Biochemist: The target is the PDZ domain of human Regulator of G-protein signaling 12: SVEVARGRAGYGFTLSGQAPCVLSCVMRGSPADFVGLRAGDQILAVNEINVKKASHEDVVKLIGKCSGVLHMVIAEG

The starting binder is a nanobody, numbered sequentially: QVQLVESGGGLVQAGGSLRLSCAASGSINSSSPLGWYRQAPGKQRELVAAINGEGGTYYADSVKGRFTISRDNAKNTVYLQMNSLKPGDTAVYYCNLNMRRGYRFRTYWGQGTQVTVSS

Folding the sequences together gives this model.
């Protein structure tokens, strides 16, 4: 599980797709970048909630509710 | 298997300095980001500083200008130079490595080293 700090502009990534969602962009110099995330990585869990089969909207809501360190399980895409 | 071992923590007066080291045992690549996190009692672990494979660095606002992260790829070691320490810097400091190995994204954490800054 990676731990992504929340920066001033958020975590620094965007999502696309669903079941599972993938990272579509990782901003250079962002918290997501500095923990080694890359575009194409699959999000399997968010804060210990399995999201392998979750809708895009549900994953966005889960991440959006997080005000602090984001915990994710990631698979290489 | 990668293991991370931190060292260099201790007790220091406010205004003092410490240098933390984190040695990685095992094979790591120079492109993998390395970071220092800290956790004070009753608080969430927070990112303090990170360094990527290109030498780019990130610092939390609370330590910017006072802390410097560096890496020595030949020794598989990351350092955190902590200057102008304040009591609020008191925490357990953890080394972190996130590395792609096979089809897996692997996260490694050290055991932590205590830093205590007395007023």

Where do they meet?

Structural biologist: Along the target's R28 to R38 stretch, including helical F34, and at strand residues such as V2, D41 and I74 near its chain ends. Every structure and outcome here is computed, not measured.

Biochemist: Binder P33 rests on target V35 and G36, and T57 grazes target F34. Is P33L+T57K expected to increase affinity?

Structural biologist: No, a decrease is expected. No reliable pose emerges, and either swap could be responsible.

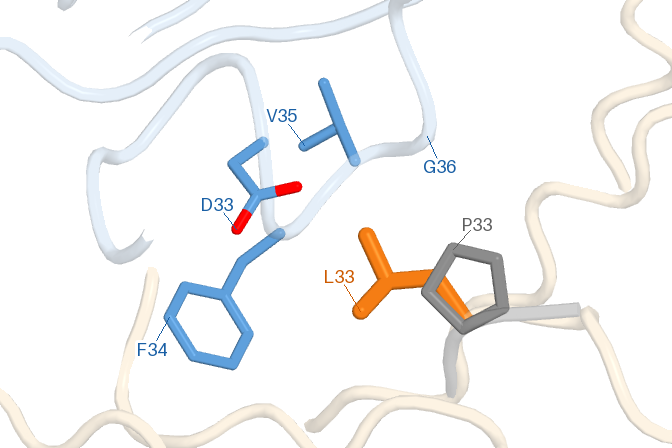
P33L overlaid on the earlier pose near target V35 and G36, with old side chain gray, new orange and target blue. These views use one predicted model apiece and draw its polar contacts as dashes; the text counts only contacts that most of the models share.

Biochemist: N52 lies against target F34, and E54 pairs with target R28. Is N52R+E54S predicted to bind better or worse?

Structural biologist: About the same. R52 gains a salt bridge to target D33, but S54 loses the one to R28, so the effects may cancel.

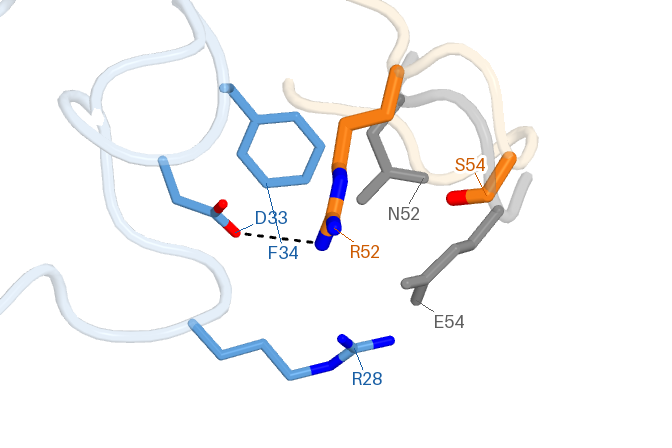
N52R+E54S beside target R28, D33 and F34.

Biochemist: A50 touches target F34, and F105 covers target V2, G36 and I74. Does A50P+F105W enhance modelled affinity?

Structural biologist: No, it diminishes it, leaving the placement uncertain. Proline may distort the strand, or tryptophan may be too bulky.

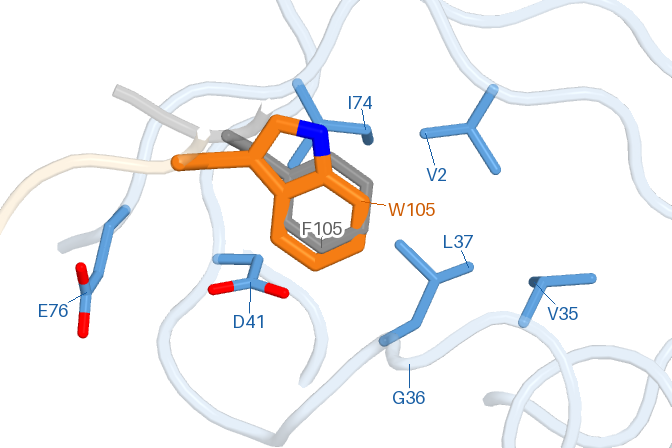
F105W near target V2, G36 and I74.

Biochemist: Should P33I alone, replacing that proline on target V35 and G36, raise predicted affinity?

Structural biologist: No, a drop is expected. Without a dependable pose, the contacts offer no explanation.

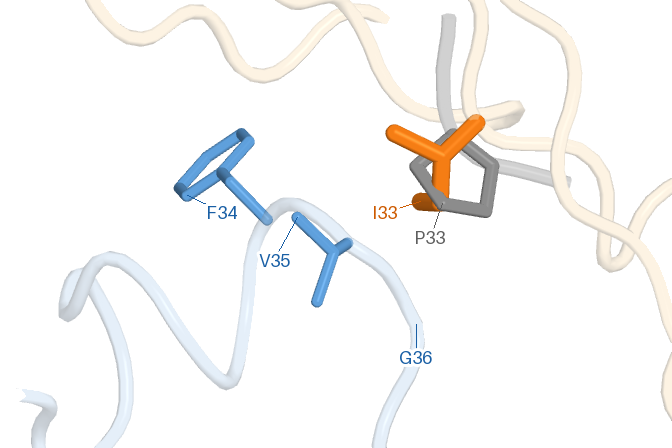
P33I near target F34, V35 and G36.

Biochemist: G102 skims target E76, and F105 sits on target V2 and I74. Would I order G102K+F105D, given its predicted binding?

Structural biologist: Not on that basis: binding drops and the pose is unresolved. Burying aspartate against hydrophobic residues is a plausible cost, though it isn't isolated.

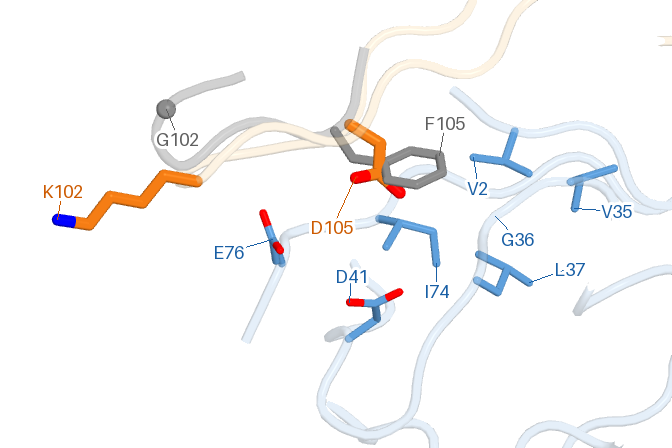
G102K+F105D near target V2, I74 and E76.

Biochemist: Y103 brushes target E76, and T107 contacts target S1. Does Y103R+T107K show enhanced computed affinity?

Structural biologist: No, diminished, with no trustworthy pose. Adding positive charge near acidic target residues apparently isn't enough.

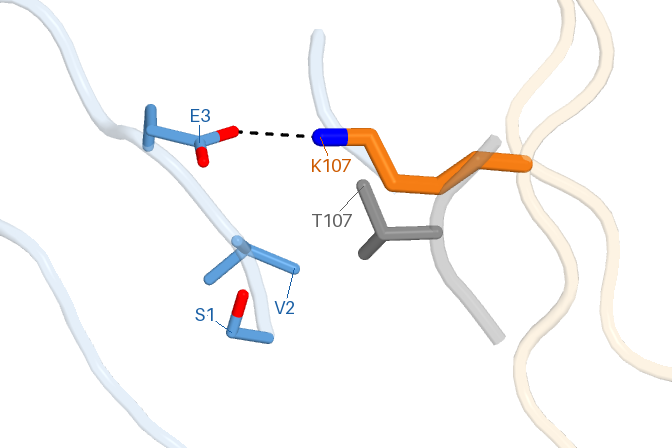
T107K near target S1, V2 and E3.

Biochemist: Y58 leans on target F34. R100 hydrogen-bonds to target G36's backbone and pairs with D41 and E76, but presses against positive R38. Is Y58R+R100H expected to increase affinity?

Structural biologist: Yes, and it becomes the current lead. R58 lies across target P31 and F34, while H100 hydrogen-bonds to target R38 and D41. Y103's backbone gains a bond to target E76, though Y37 loses one to target E3. Relieving repulsion from R38 may help, but the swaps share the credit.

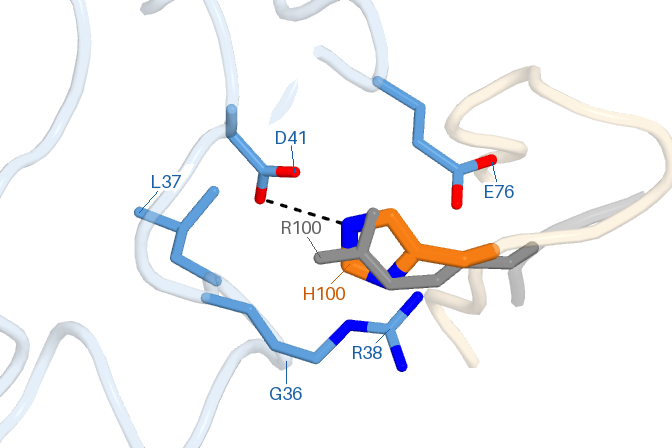
R100H among target R38, D41 and E76.

Biochemist: N52 still touches target F34. With E54 retained, is N52R predicted to bind better or worse?

Structural biologist: Better, so it stays. R52 bridges to target D33 and contacts R28 and F34. Binder E54 probably offsets the like charge of target R28, which would fit the lack of gain with S54.

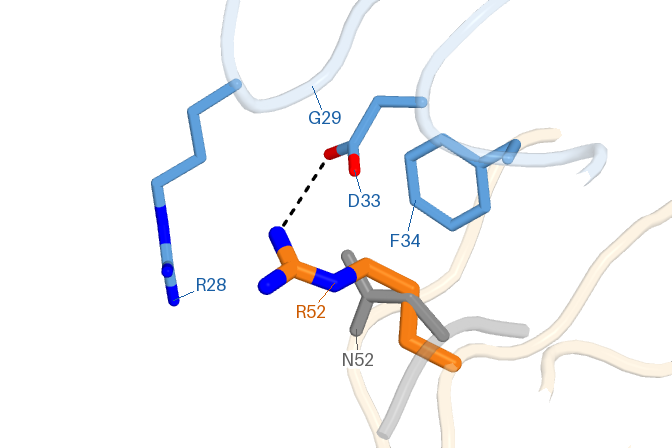
N52R beside target R28, D33 and F34.

Biochemist: T57 grazes target F34, and F105 nestles among target V2, G36, L37 and I74. Does T57Y+F105Y enhance modelled affinity?

Structural biologist: No, it is greatly diminished, with no settled pose. A hydroxyl may suit that hydrophobic patch poorly, though Y57 could also be responsible.

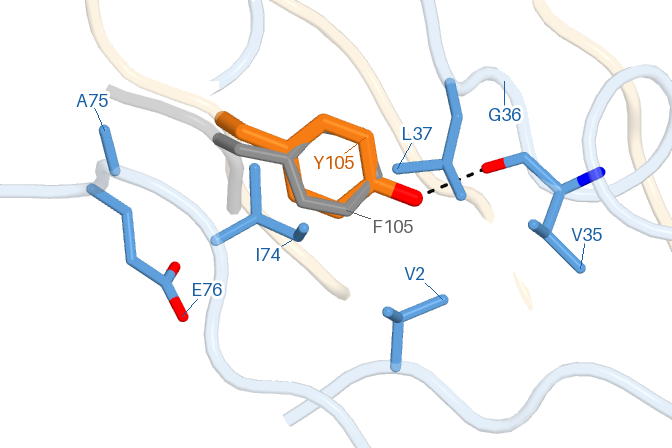
F105Y near target V2, L37 and I74.

Biochemist: R58 covers target P31 and F34 and bonds to G29's backbone, while R101 skims target E76. Is an affinity increase expected from R58F+R101H?

Structural biologist: No, a large decrease, and the placement is unreliable. Phenylalanine cannot donate that hydrogen bond, which may contribute.

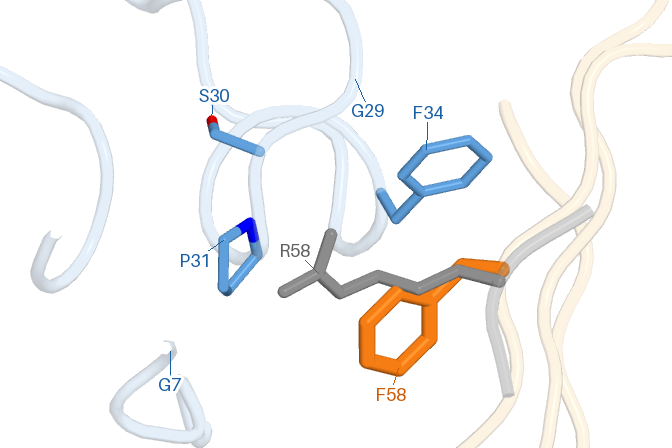
R58F near target G29, P31 and F34.

Biochemist: N98 hydrogen-bonds to target V35's backbone, and Y103's backbone to target E76. How does predicted binding fare with N98D+Y103V?

Structural biologist: Much worse, without a credible pose. Aspartate lacks asparagine's donor group, so it may leave a charge facing a backbone carbonyl.

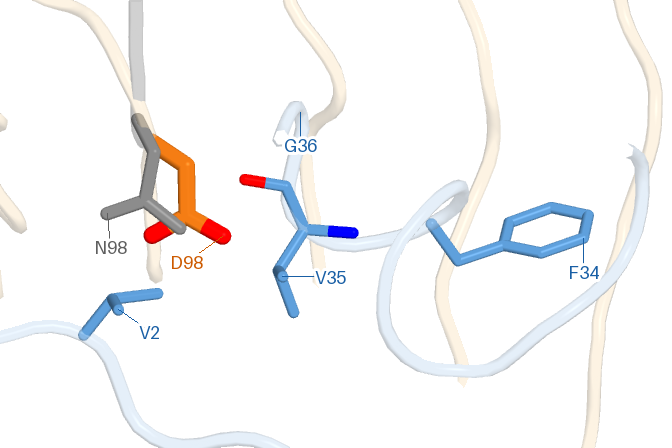
N98D overlaid on the earlier pose near target V2 and V35.

Biochemist: F105 still contacts target V2, G36, L37 and I74. Does F105L show enhanced computed affinity?

Structural biologist: Yes, greatly, making it the current lead. L105 keeps V2, L37 and I74, and main-chain hydrogen bonds now join binder 105 to target I74 and binder 103 to target E76. The smaller hydrophobe probably lets CDR3 settle alongside the target's strand.

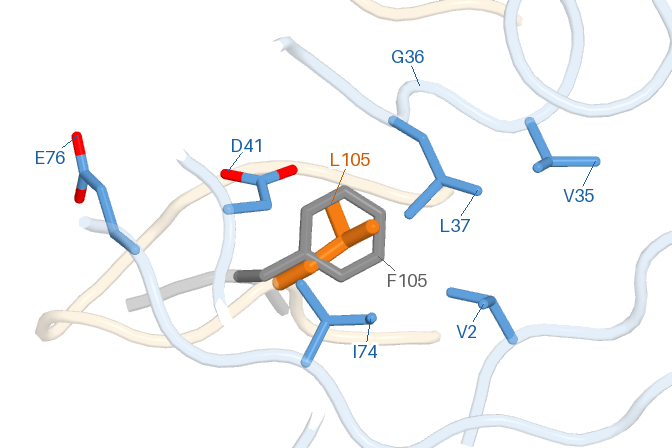
F105L among target V2, L37 and I74.

Biochemist: N98 touches target V2 and bonds to V35, while R104 lies on target A75 and bonds to I74's backbone. Is N98D+R104F expected to increase affinity?

Structural biologist: No, a steep decrease is expected, with no reliable pose. N98D has now featured in two large drops, though never alone.

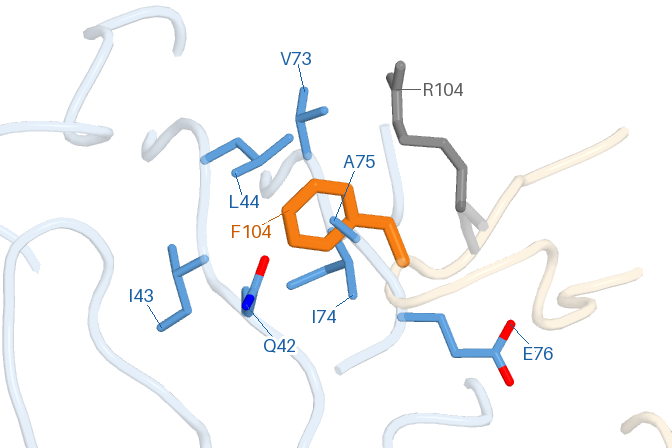
R104F overlaid on the earlier pose near target L44, I74 and A75.

Biochemist: R52 pairs with target D33, and R58 bonds to target G29. Is R52E+R58V predicted to bind better or worse?

Structural biologist: Far worse, and the pose is uncertain. Glutamate would probably repel D33, and valine cannot supply the hydrogen bond.

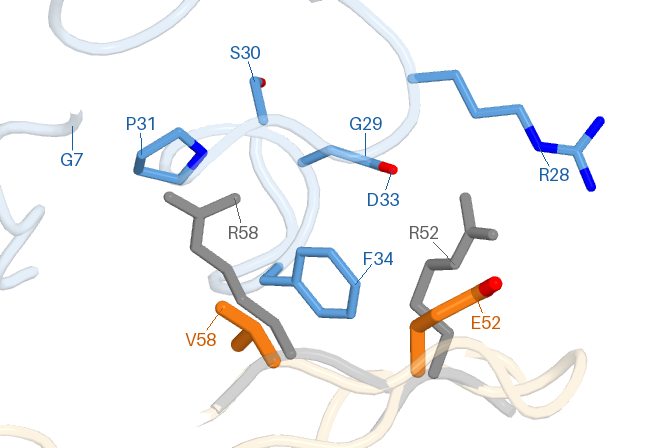
R52E+R58V near target G29, D33 and F34.

Biochemist: S31 only brushes target R38, and I51 target F34. Does S31L+I51L enhance modelled affinity?

Structural biologist: No, it diminishes it. L31 makes no lasting contact and L51 remains marginal, so the contacts don't explain the loss.

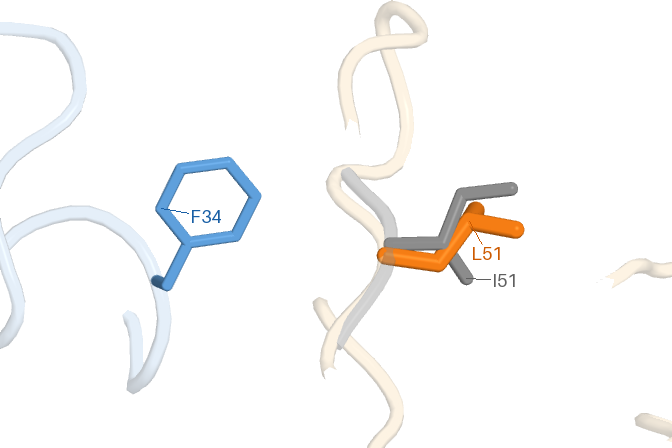
I51L near target F34.

Biochemist: P33 now rests on target F34, V35 and G36, and Y103 pairs its backbone with target E76. Should P33I+Y103G raise predicted affinity?

Structural biologist: Yes, an increase is expected, and both swaps stay. I33 touches F34 and G36, and G103 keeps the backbone bond, which needs no side chain. Binder N98 shifts its packing from target V2 to V35, and L105 gains target G36. P33I alone lost ground in an earlier step, so either it depends on context or glycine supplies the gain.

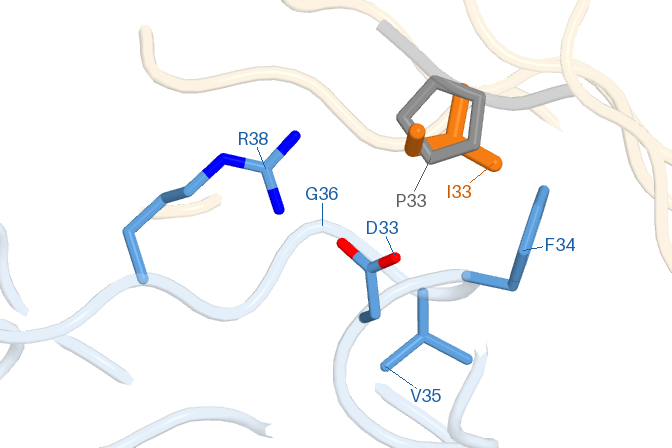
P33I near target F34, V35 and G36.

Biochemist: R52 bridges to target D33 and lies on F34, near R28. Is predicted binding better or worse with R52F?

Structural biologist: Much worse. F52 touches D33 and F34 but loses the salt bridge, and binder I33, A50 and H100 each lose a contact. The charge pair apparently outweighs repulsion from R28.

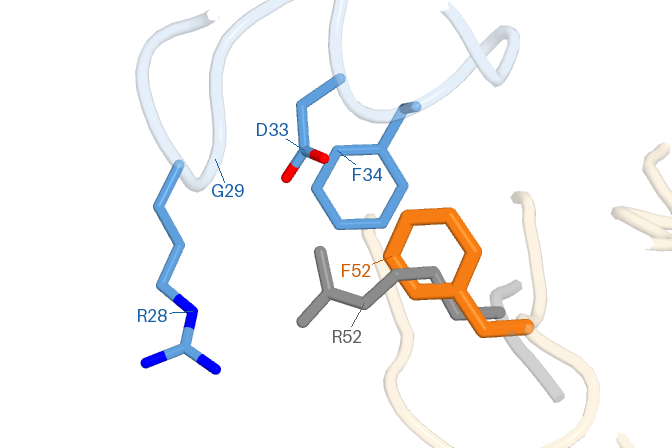
R52F beside target R28, D33 and F34.

Biochemist: I51 has no stable contact, while L105 fills the target's hydrophobic patch and bonds to I74's backbone. Does I51L+L105F show enhanced computed affinity?

Structural biologist: No, sharply diminished. F105 touches the same residues, but the main-chain pairings with target I74 and E76 disappear. That mirrors F105L and suggests the ring holds the backbones apart, although L51 may contribute.

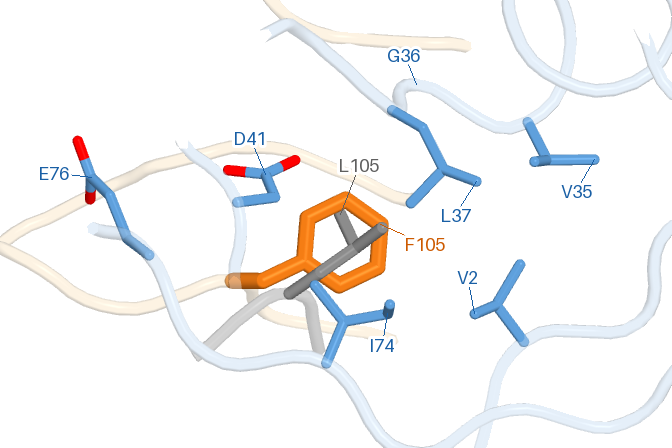
L105F among target V2, L37 and I74.

Biochemist: E54 pairs with target R28, and R104 lies on target L44 and A75. Is E54D+R104F expected to increase affinity?

Structural biologist: Yes, so both are kept. D54 preserves the salt bridge, and F104 keeps A75 but loses L44. These contacts don't explain the gain, though tolerating F104 here casts more suspicion on N98D for the earlier drop.

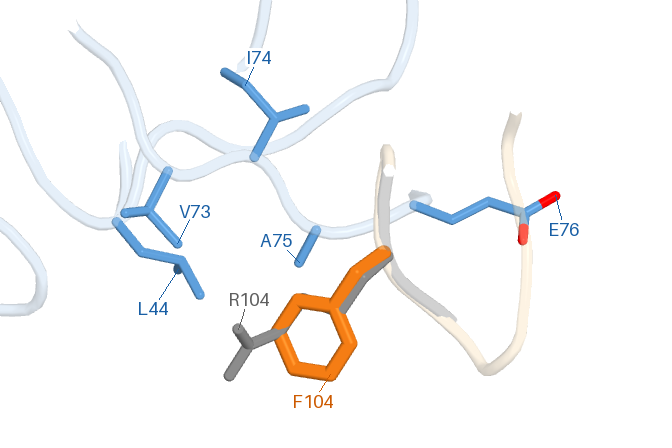
R104F near target L44 and A75.

Biochemist: Which design comes out best overall?

Structural biologist: That one, carrying P33I+N52R+E54D+Y58R+R100H+Y103G+R104F+F105L. It has a confidently modelled interface and is predicted to bind far better than the start: QVQLVESGGGLVQAGGSLRLSCAASGSINSSSILGWYRQAPGKQRELVAAIRGDGGTRYADSVKGRFTISRDNAKNTVYLQMNSLKPGDTAVYYCNLNMHRGGFLRTYWGQGTQVTVSS

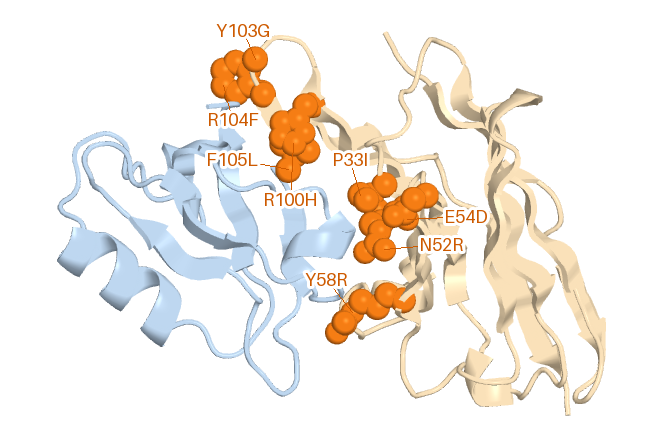
The final complex, target pale blue and binder pale orange, with changed side chains as orange spheres.

Biochemist: What does this target want from a binder?

Structural biologist: The predictions favor leucine at binder 105, against target V2, L37 and I74, with CDR3's backbone paired to target I74 and E76. They favor arginine at 52 for target D33, beside an acid at 54 for target R28. With less certainty, since these were only changed in pairs, they favor arginine at 58 over target P31 and F34, asparagine at 98 for target V35's backbone, and histidine at 100 by target R38 and D41. Binder I33 and A50 also pack against target F34, and framework R45 pairs with target E3.

They disfavor phenylalanine at 52 or 105. Acids at 52, 98 or 105, and tyrosine or tryptophan at 105, also look best avoided, although each came with a second swap.